The target was a periplasmic heavy metal sensor from Flavobacteriaceae, possibly just one domain of the protein.

Target sequence: MQFRVFGLVCVVLLIPKLHFGQMQDCTLGIGNKDTEVIYQVFKLSGEQQVVAEALAAEYQKNSRLIQEEVDLLFESHPQATPEDLQKMAKKFDSLKVALTTMSRTFDQKLVGIFNEKQYEVYLQLCNEVMRKPLVPYRD

Starting design, a 73-residue minibinder: QEESEDAKKLKKRIRTRPFGFQLQFVDFVIKRLEERIKETEDEEEKEELEEFLKALKMVFENLLKKMEQEENQ

Modelled complex:
């Protein structure tokens, strides 16, 4: 078995692809560790913090479901042949995309509760880190 | 312009998030490979798996270094 060849293929699929000329999104990471920094930098009101905590809890719940899907993939997916490993790597990449897409969506909902002053702080922060501001998501 | 510690921490979070996702998935593959090595009895196959594990650990370390470079901007 030539694990070196398949290891290199799997590693290439797992490494972030850099797209020249594309600015990465300005994601705040609601629901990840240390969310209090978000509350303090944007000076969220009590009502905004309740909304943000609900977003964080929902993200954490859905994130755990995706992690369980990853665990199941490695527990049950065939791993005997090069073709098996290729298929598993594609499914793994799909779960990675799902997690990052979901994280982005929850961050858009968070930015959507900002008032004008908070959003201006967000835009300036994004500019300072050279990231593309998220478009606010509102119902 | 002097920035708060919270603002510095948030900037680091934003700069490093892409690396965090990649580190998580590389680490997951590393852990599964370590388990497979323990279950492998054939010495030739085990040696090949250990060489792959070395390569993955190097990728993990390079990602960490890149993340630290972004963190220190």
């Amino acid at each position: 078995m030539q694990f070196r060849v398949f290891g290199l293929v799997c590693v290439v699929l797992l490494i972030p692809k850099l797209h020249f000329g594309q600015m990465q999104d300005c994601t705040l990471g609601i629901g990840n560790k240390d969310t209090e920094v978000i509350y303090q930098v944007f000076k969220l009101s009590g009502e905004q913090q309740v909304v943000a905590e609900a977003l964080a809890a929902e993200y954490q719940k859905n994130s755990r479901l995706i992690q369980e899907e990853v665990d199941l993939l490695f527990e049950s997916h065939p791993q005997a042949t090069p073709e098996d490993l290729q298929k598993m790597a594609k499914k793994f990449d799909s779960l990675k995309v799902a997690l990052t897409t979901m994280s982005r969506t929850f961050d858009q909902k968070l930015v959507g509760i900002f008032n004008e002053k908070q959003y201006e702080v967000y835009l300036q922060l994004c500019n300072e880190v050279m990231r593309k501001p998220l478009v606010p998501y509102r119902d | 312009q002097e920035e708060s510690e919270d603002a510095k921490k948030l900037k680091k979070r934003i700069r490093t998030r892409p690396f965090g996702f990649q580190l998580q998935f590389v680490d997951f593959v590393i852990k599964r490979l370590e388990e497979r090595i323990k279950e492998t009895e054939d010495e030739e196959e085990k040696e090949e798996l250990e060489e792959f594990l070395k390569a993955l650990k190097m990728v993990f370390e390079n990602l960490l270094k890149k993340m630290e470079q972004e963190e220190n901007q």

The site was largely helical. Helix 1 of the binder ran from the target's V37, V41, L125 and V129, past the loop around T27, to F74 and F92, while helix 2 met the target's N-terminal stretch. All structures and binding outcomes here were estimated by computation, and none was measured.

## Step 1: positions 6, 11, 15, 49

In our computational screen, D6->N, K11->V, R15->Y and L49->V together weakened binding relative to the starting design. No reliable pose emerged. Valine could not keep the binder's K11 salt bridge to target E128, one possible cost among several.

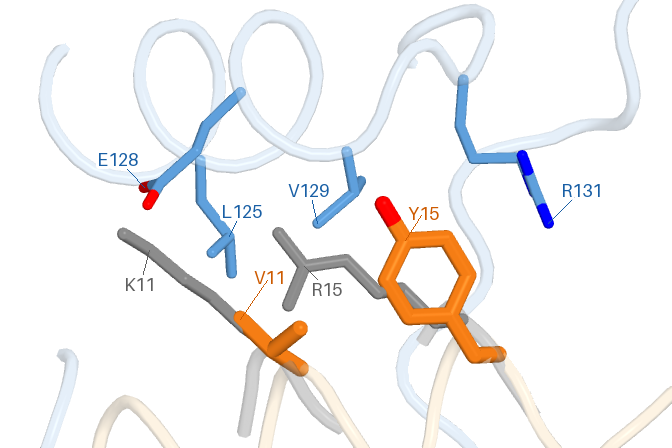
K11->V and R15->Y near target L125, E128, V129 and R131, with old side chains gray, new ones orange and target residues blue. Dashes in these pictures mark polar contacts in a single prediction; only those that persist from model to model count as bonds in the text.

## Step 2: positions 6, 14, 15, 36

For D6->E, I14->Y, R15->P and R36->K, predicted binding went sharply downward. The variant's placement was uncertain. Tyrosine may have crowded the space I14 filled between target L28 and V129, and proline may have distorted helix 1.

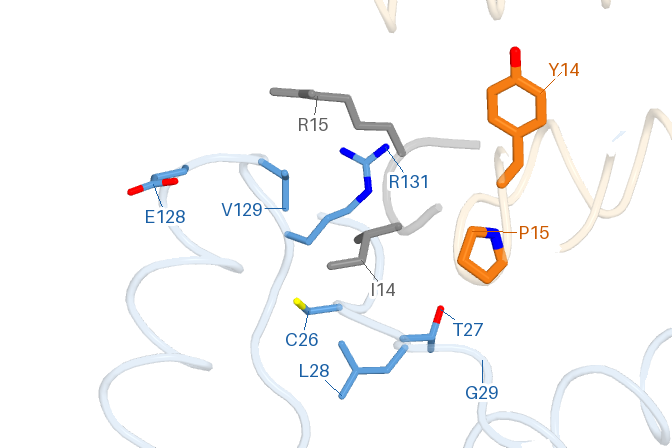
I14->Y and R15->P laid onto the earlier pose, near target L28, V129 and R131.

## Step 3: positions 10, 21, 24, 45

The L10->E, F21->L, Q24->I and E45->D variant was predicted to bind far worse. It had no dependable pose. L10 had nestled among target L28, V37, V41 and F42, where burying a charge would probably be costly.

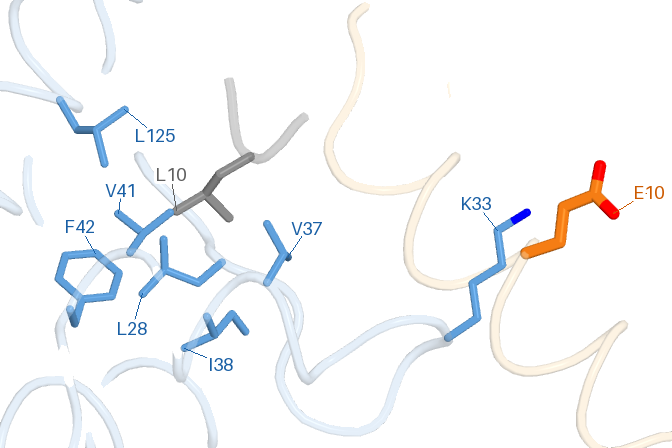
L10->E laid onto the earlier pose, near target L28, V37, V41 and F42.

## Step 4: position 15

R15->A was predicted to weaken binding. Alanine kept the backbone hydrogen bond to target R131 but lost the packing against V129, suggesting that arginine's long side chain mattered. Binder F25 also lost contact with target K96.

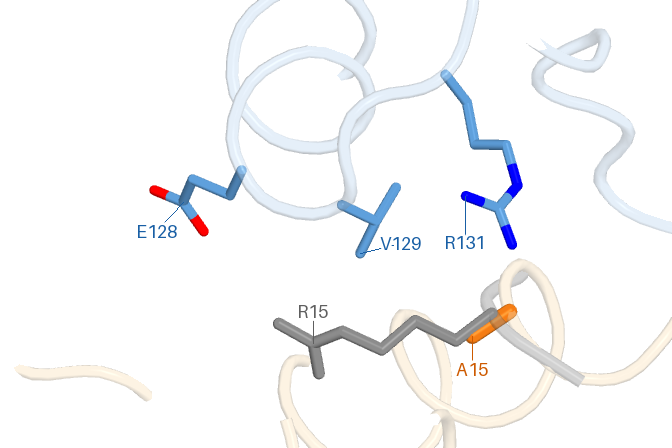
R15->A beside target E128, V129 and R131.

## Step 5: positions 10, 15, 25, 52

With L10->A, R15->Y, F25->E and F52->M, the computed direction was steeply downward. The pose was unresolved. Shrinking L10 and putting a charge where F25 had met target F92 both plausibly sacrificed hydrophobic packing.

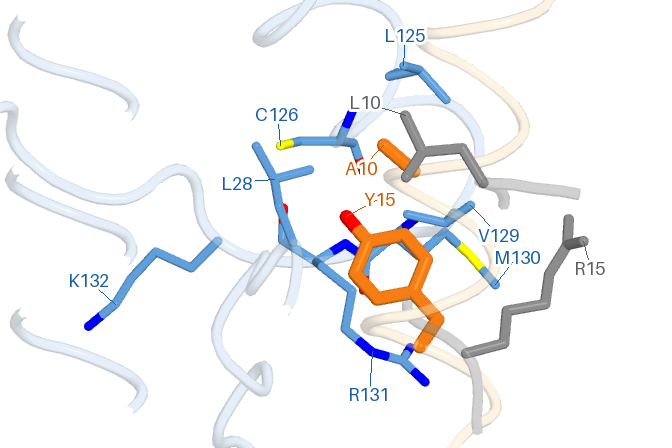
L10->A and R15->Y laid onto the earlier pose, near target L28, L125, V129 and R131.

## Step 6: positions 14, 36, 63, 70

The I14->S, R36->Q, L63->N and E70->R variant bound worse in the model. It could not be placed reliably. Small, polar serine was probably a poor replacement for I14 against target L28 and V129.

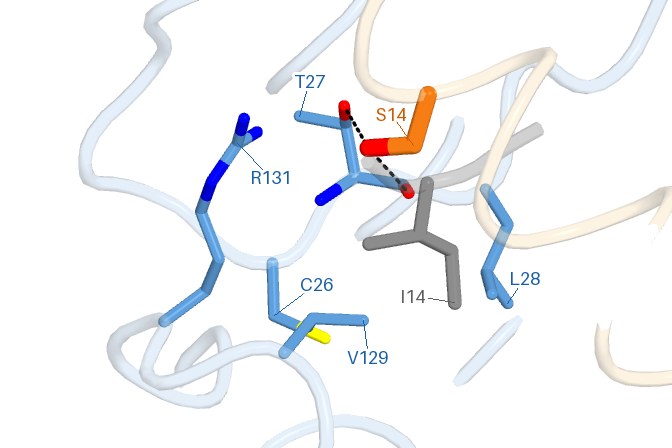
I14->S near target C26, L28, V129 and R131.

## Step 7: positions 11, 17, 32, 51

Our screen predicted weaker binding for K11->R, R17->S, R32->L and E51->D. The binder shifted, losing the salt bridge from position 11 to target E128 and the hydrogen bonds from position 17 to T27 and S103. Binder L32 reached target L85 and binder D51 paired with target R4, apparently without compensating.

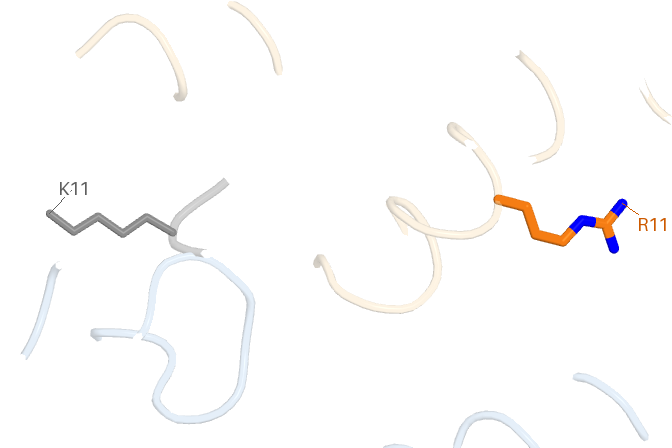
K11->R with the old binder laid onto the new pose, and no target residue near enough to draw.

## Step 8: position 21

F21->M moved predicted binding in neither direction, and the starting design remained the current lead. Methionine covered target L99 and T100 as phenylalanine had, so an aromatic ring seemed unnecessary there.

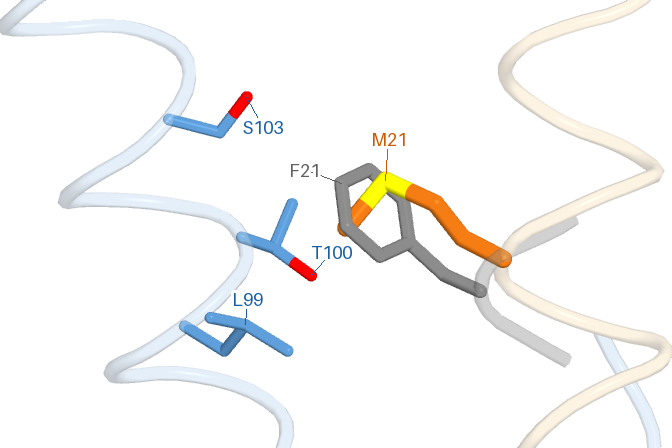
F21->M beside target L99, T100 and S103.

## Step 9: position 51

The E51->Q variant was expected to bind about as well and was not kept. Glutamine hydrogen-bonded to target R4, where glutamate had made no lasting contact. Elsewhere, binder L10 and V29 gained packing while R17 lost its hydrogen bond to target T27, perhaps an even trade.

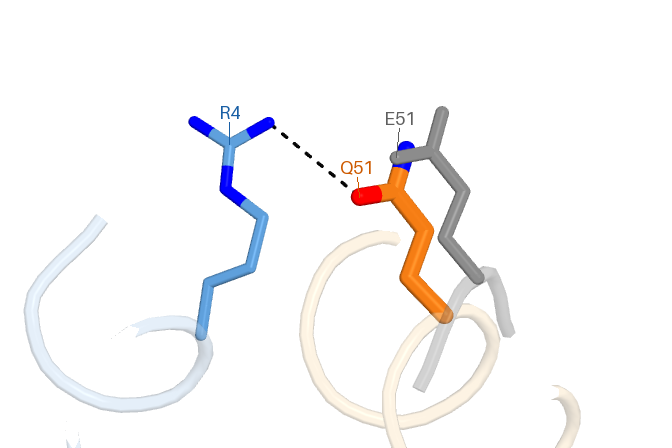
E51->Q beside target R4.

## Step 10: positions 10, 15, 22, 36

In the screen, L10->A, R15->Q, Q22->K and R36->N were predicted to weaken binding greatly. No trustworthy pose resulted. As in step 5, the binder had given up both L10 and R15, which had covered the target's V41 and V129 surfaces.

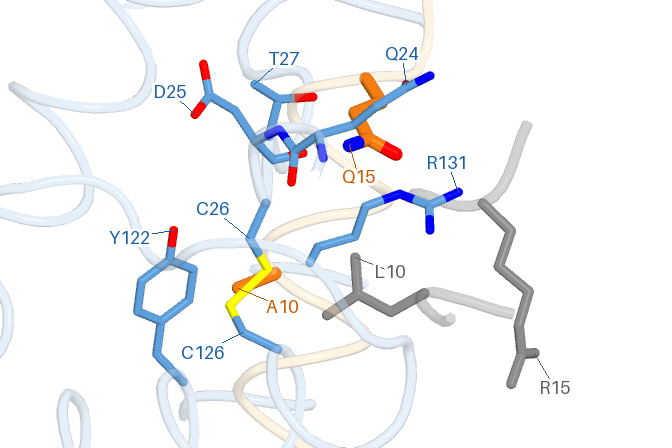
L10->A and R15->Q laid onto the earlier pose, near target C26, T27, Y122 and R131.

## Step 11: positions 7, 13, 24, 28

For A7->V, R13->D, Q24->F and F28->H, predicted binding went upward, and this variant became the current lead. Valine packed against target V41, which alanine had only grazed. Binder F24 traded a hydrogen bond to target Q67 for light contact with V70 and F74, while H28 kept F74 but left V70. D13 gave up arginine's hydrogen bonds to the backbone of target G29, K33 and D34.

Binder L10 and I14 both gained target L125, while losing V37 and L28 respectively. Better hydrophobic fit may have outweighed the lost bonds, but no single substitution could be credited.

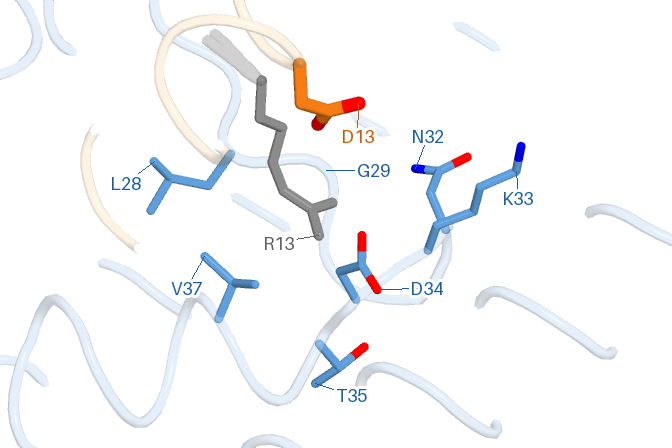
R13->D near target L28, G29, K33 and D34.

## Step 12: positions 6, 32, 49, 55

The D6->M, R32->K, L49->F and A55->I variant was modelled as binding about as well as the current lead, which stayed. Methionine added target V37 to the existing Q40 contact. The other positions touched the target faintly at most, before and after.

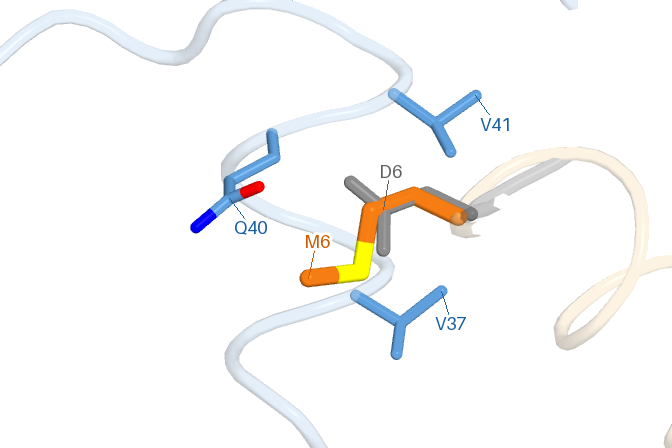
D6->M beside target V37, Q40 and V41.

## Step 13: position 6

D6->E was predicted to leave binding essentially unchanged and was set aside. The longer acid rested on target Q40 just as aspartate had.

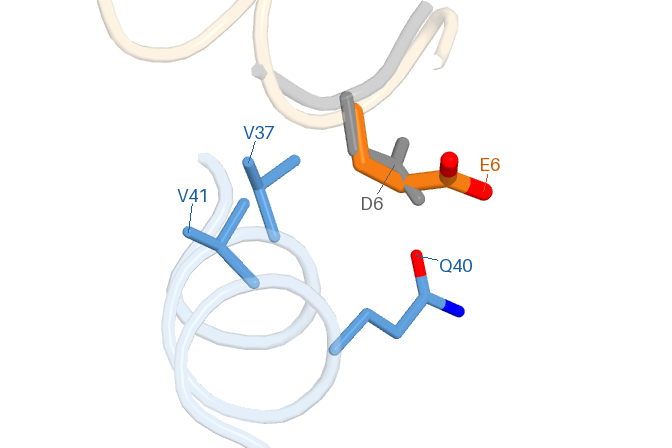
D6->E beside target V37, Q40 and V41.

## Step 14: position 18

For P18->A, the computed direction was flat, so proline stayed. It had only brushed target L18 and Q24, so alanine's lack of contact probably cost little. Binder R36 gained a hydrogen bond to the backbone of target A80, with no evident benefit.

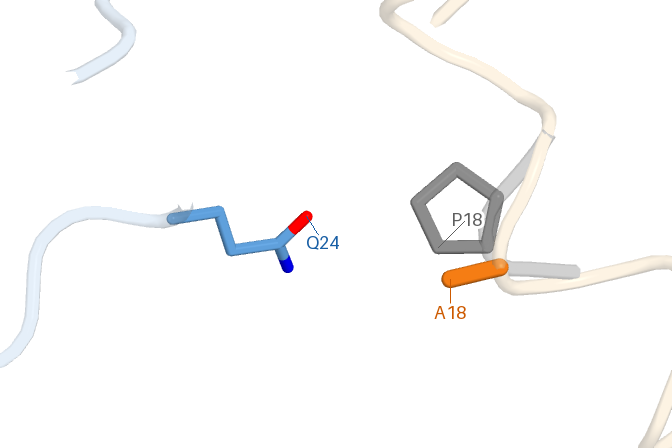
P18->A beside target Q24.

## Step 15: position 33

The L33->Y variant was predicted to bind far better and became the current lead. Leucine had made no consistent target contact. Tyrosine packed against target F3 and L85 and hydrogen-bonded to the backbone of Q79, suggesting that a long ring with a polar tip suited this spot between hydrophobic side chains and a loop.

Elsewhere, binder F24 reached target F92, while H28 and R15 gained hydrogen bonds to target Q79 and the E128 backbone respectively.

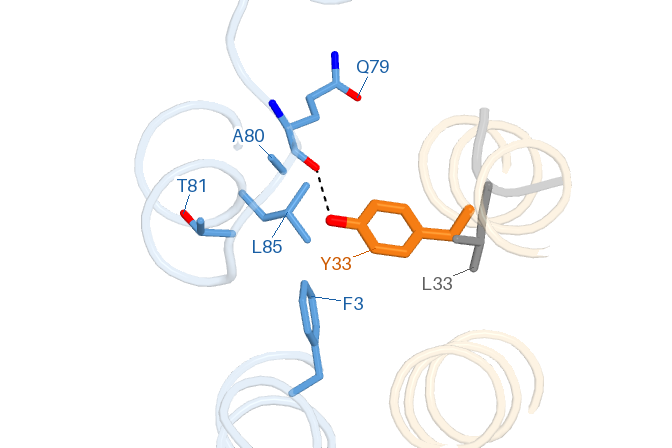
L33->Y among target F3, Q79, A80 and L85.

## Step 16: positions 17, 48, 49, 70

In our screen, R17->K, E48->S, L49->T and E70->S lowered predicted binding. Lysine did not reproduce arginine's hydrogen bonds to target T27 and L28. Serine at 48 lost the salt bridge to target R4, and binder positions 49 and 33 both lost target F3. Any of these losses could have contributed.

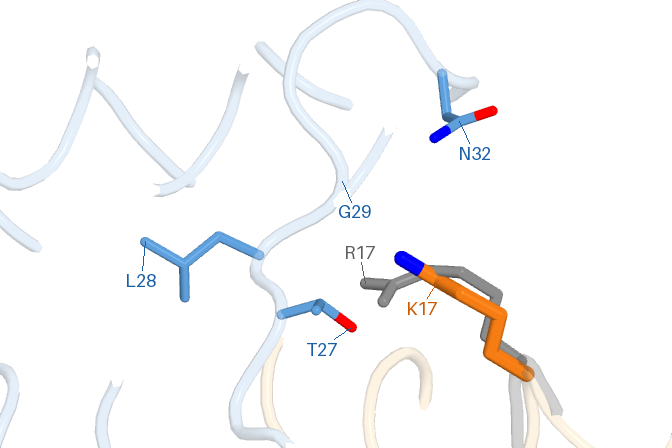
R17->K near target T27, L28, G29 and N32.

## Step 17: positions 10, 25, 56, 73

With L10->M, F25->Y, L56->V and Q73->I, predicted binding held roughly level, and the current lead stayed. Methionine retained target V41, F42 and L125, exchanging L28 for V37 and I38. Tyrosine kept the packing on target F74, M88 and F92 and added hydrogen bonds to the L85 and A89 backbone. Valine loosened contact with target V11, possibly offsetting those gains.

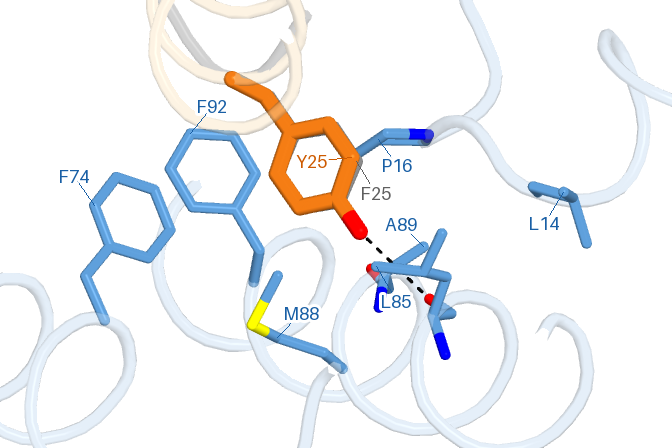
F25->Y among target F74, L85, M88, A89 and F92.

## Step 18: positions 14, 15, 17, 36

The I14->K, R15->K, R17->E and R36->Q variant was expected to bind much worse. Binder K14 hydrogen-bonded to target T27, but abandoned L125 and V129 and brought its positive charge close to R131. Replacing the arginines removed their hydrogen bonds to target E128, R131, T27, L28 and A80, which probably compounded the damage.

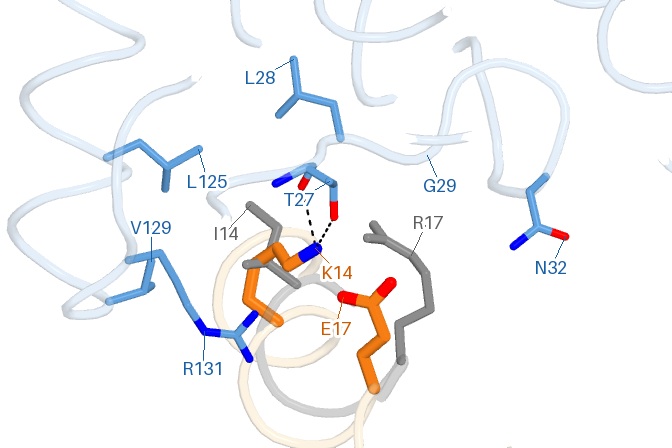
I14->K and R17->E near target T27, L125, V129 and R131.

## The resulting design

The best design came from step 15 and carried A7->V, R13->D, Q24->F, F28->H and L33->Y. It had a confidently modelled interface and was predicted to bind far better than the start.

Final sequence: QEESEDVKKLKKDIRTRPFGFQLFFVDHVIKRYEERIKETEDEEEKEELEEFLKALKMVFENLLKKMEQEENQ

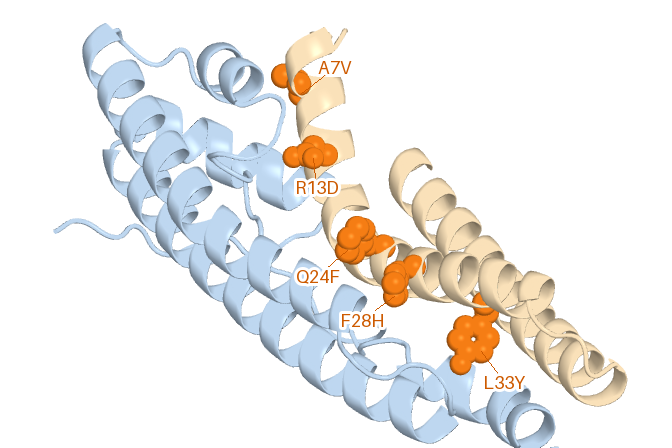
The final complex, with the target pale blue, the binder pale orange and side chains differing from the start as orange spheres.

## What the target wanted

The predictions favored hydrophobic binder residues at 7, 10 and 14, against target V41, F42, L125 and V129, with leucine or methionine at 10. They also favored aromatic rings at 24 and 25, against target F74 and F92, and phenylalanine or methionine at 21. Binder F52, L56 and V59 covered target V11. The clearest single gain came from tyrosine at 33, bridging target F3, L85 and the Q79 backbone.

Around this core, the favored design kept K11 and E48 for salt bridges to target E128 and R4, R15 against target V129, and R17 and R36 for hydrogen bonds to the target's T27 and A80 loops. Positions 6, 18 and 51 tolerated their individual substitutions.

The predictions argued against small or charged residues at 10, against serine, lysine or tyrosine at 14, and against replacing R15, R17 or R36, even with lysine. Of those warnings, only R15->A was tested alone; the rest came from combined substitutions.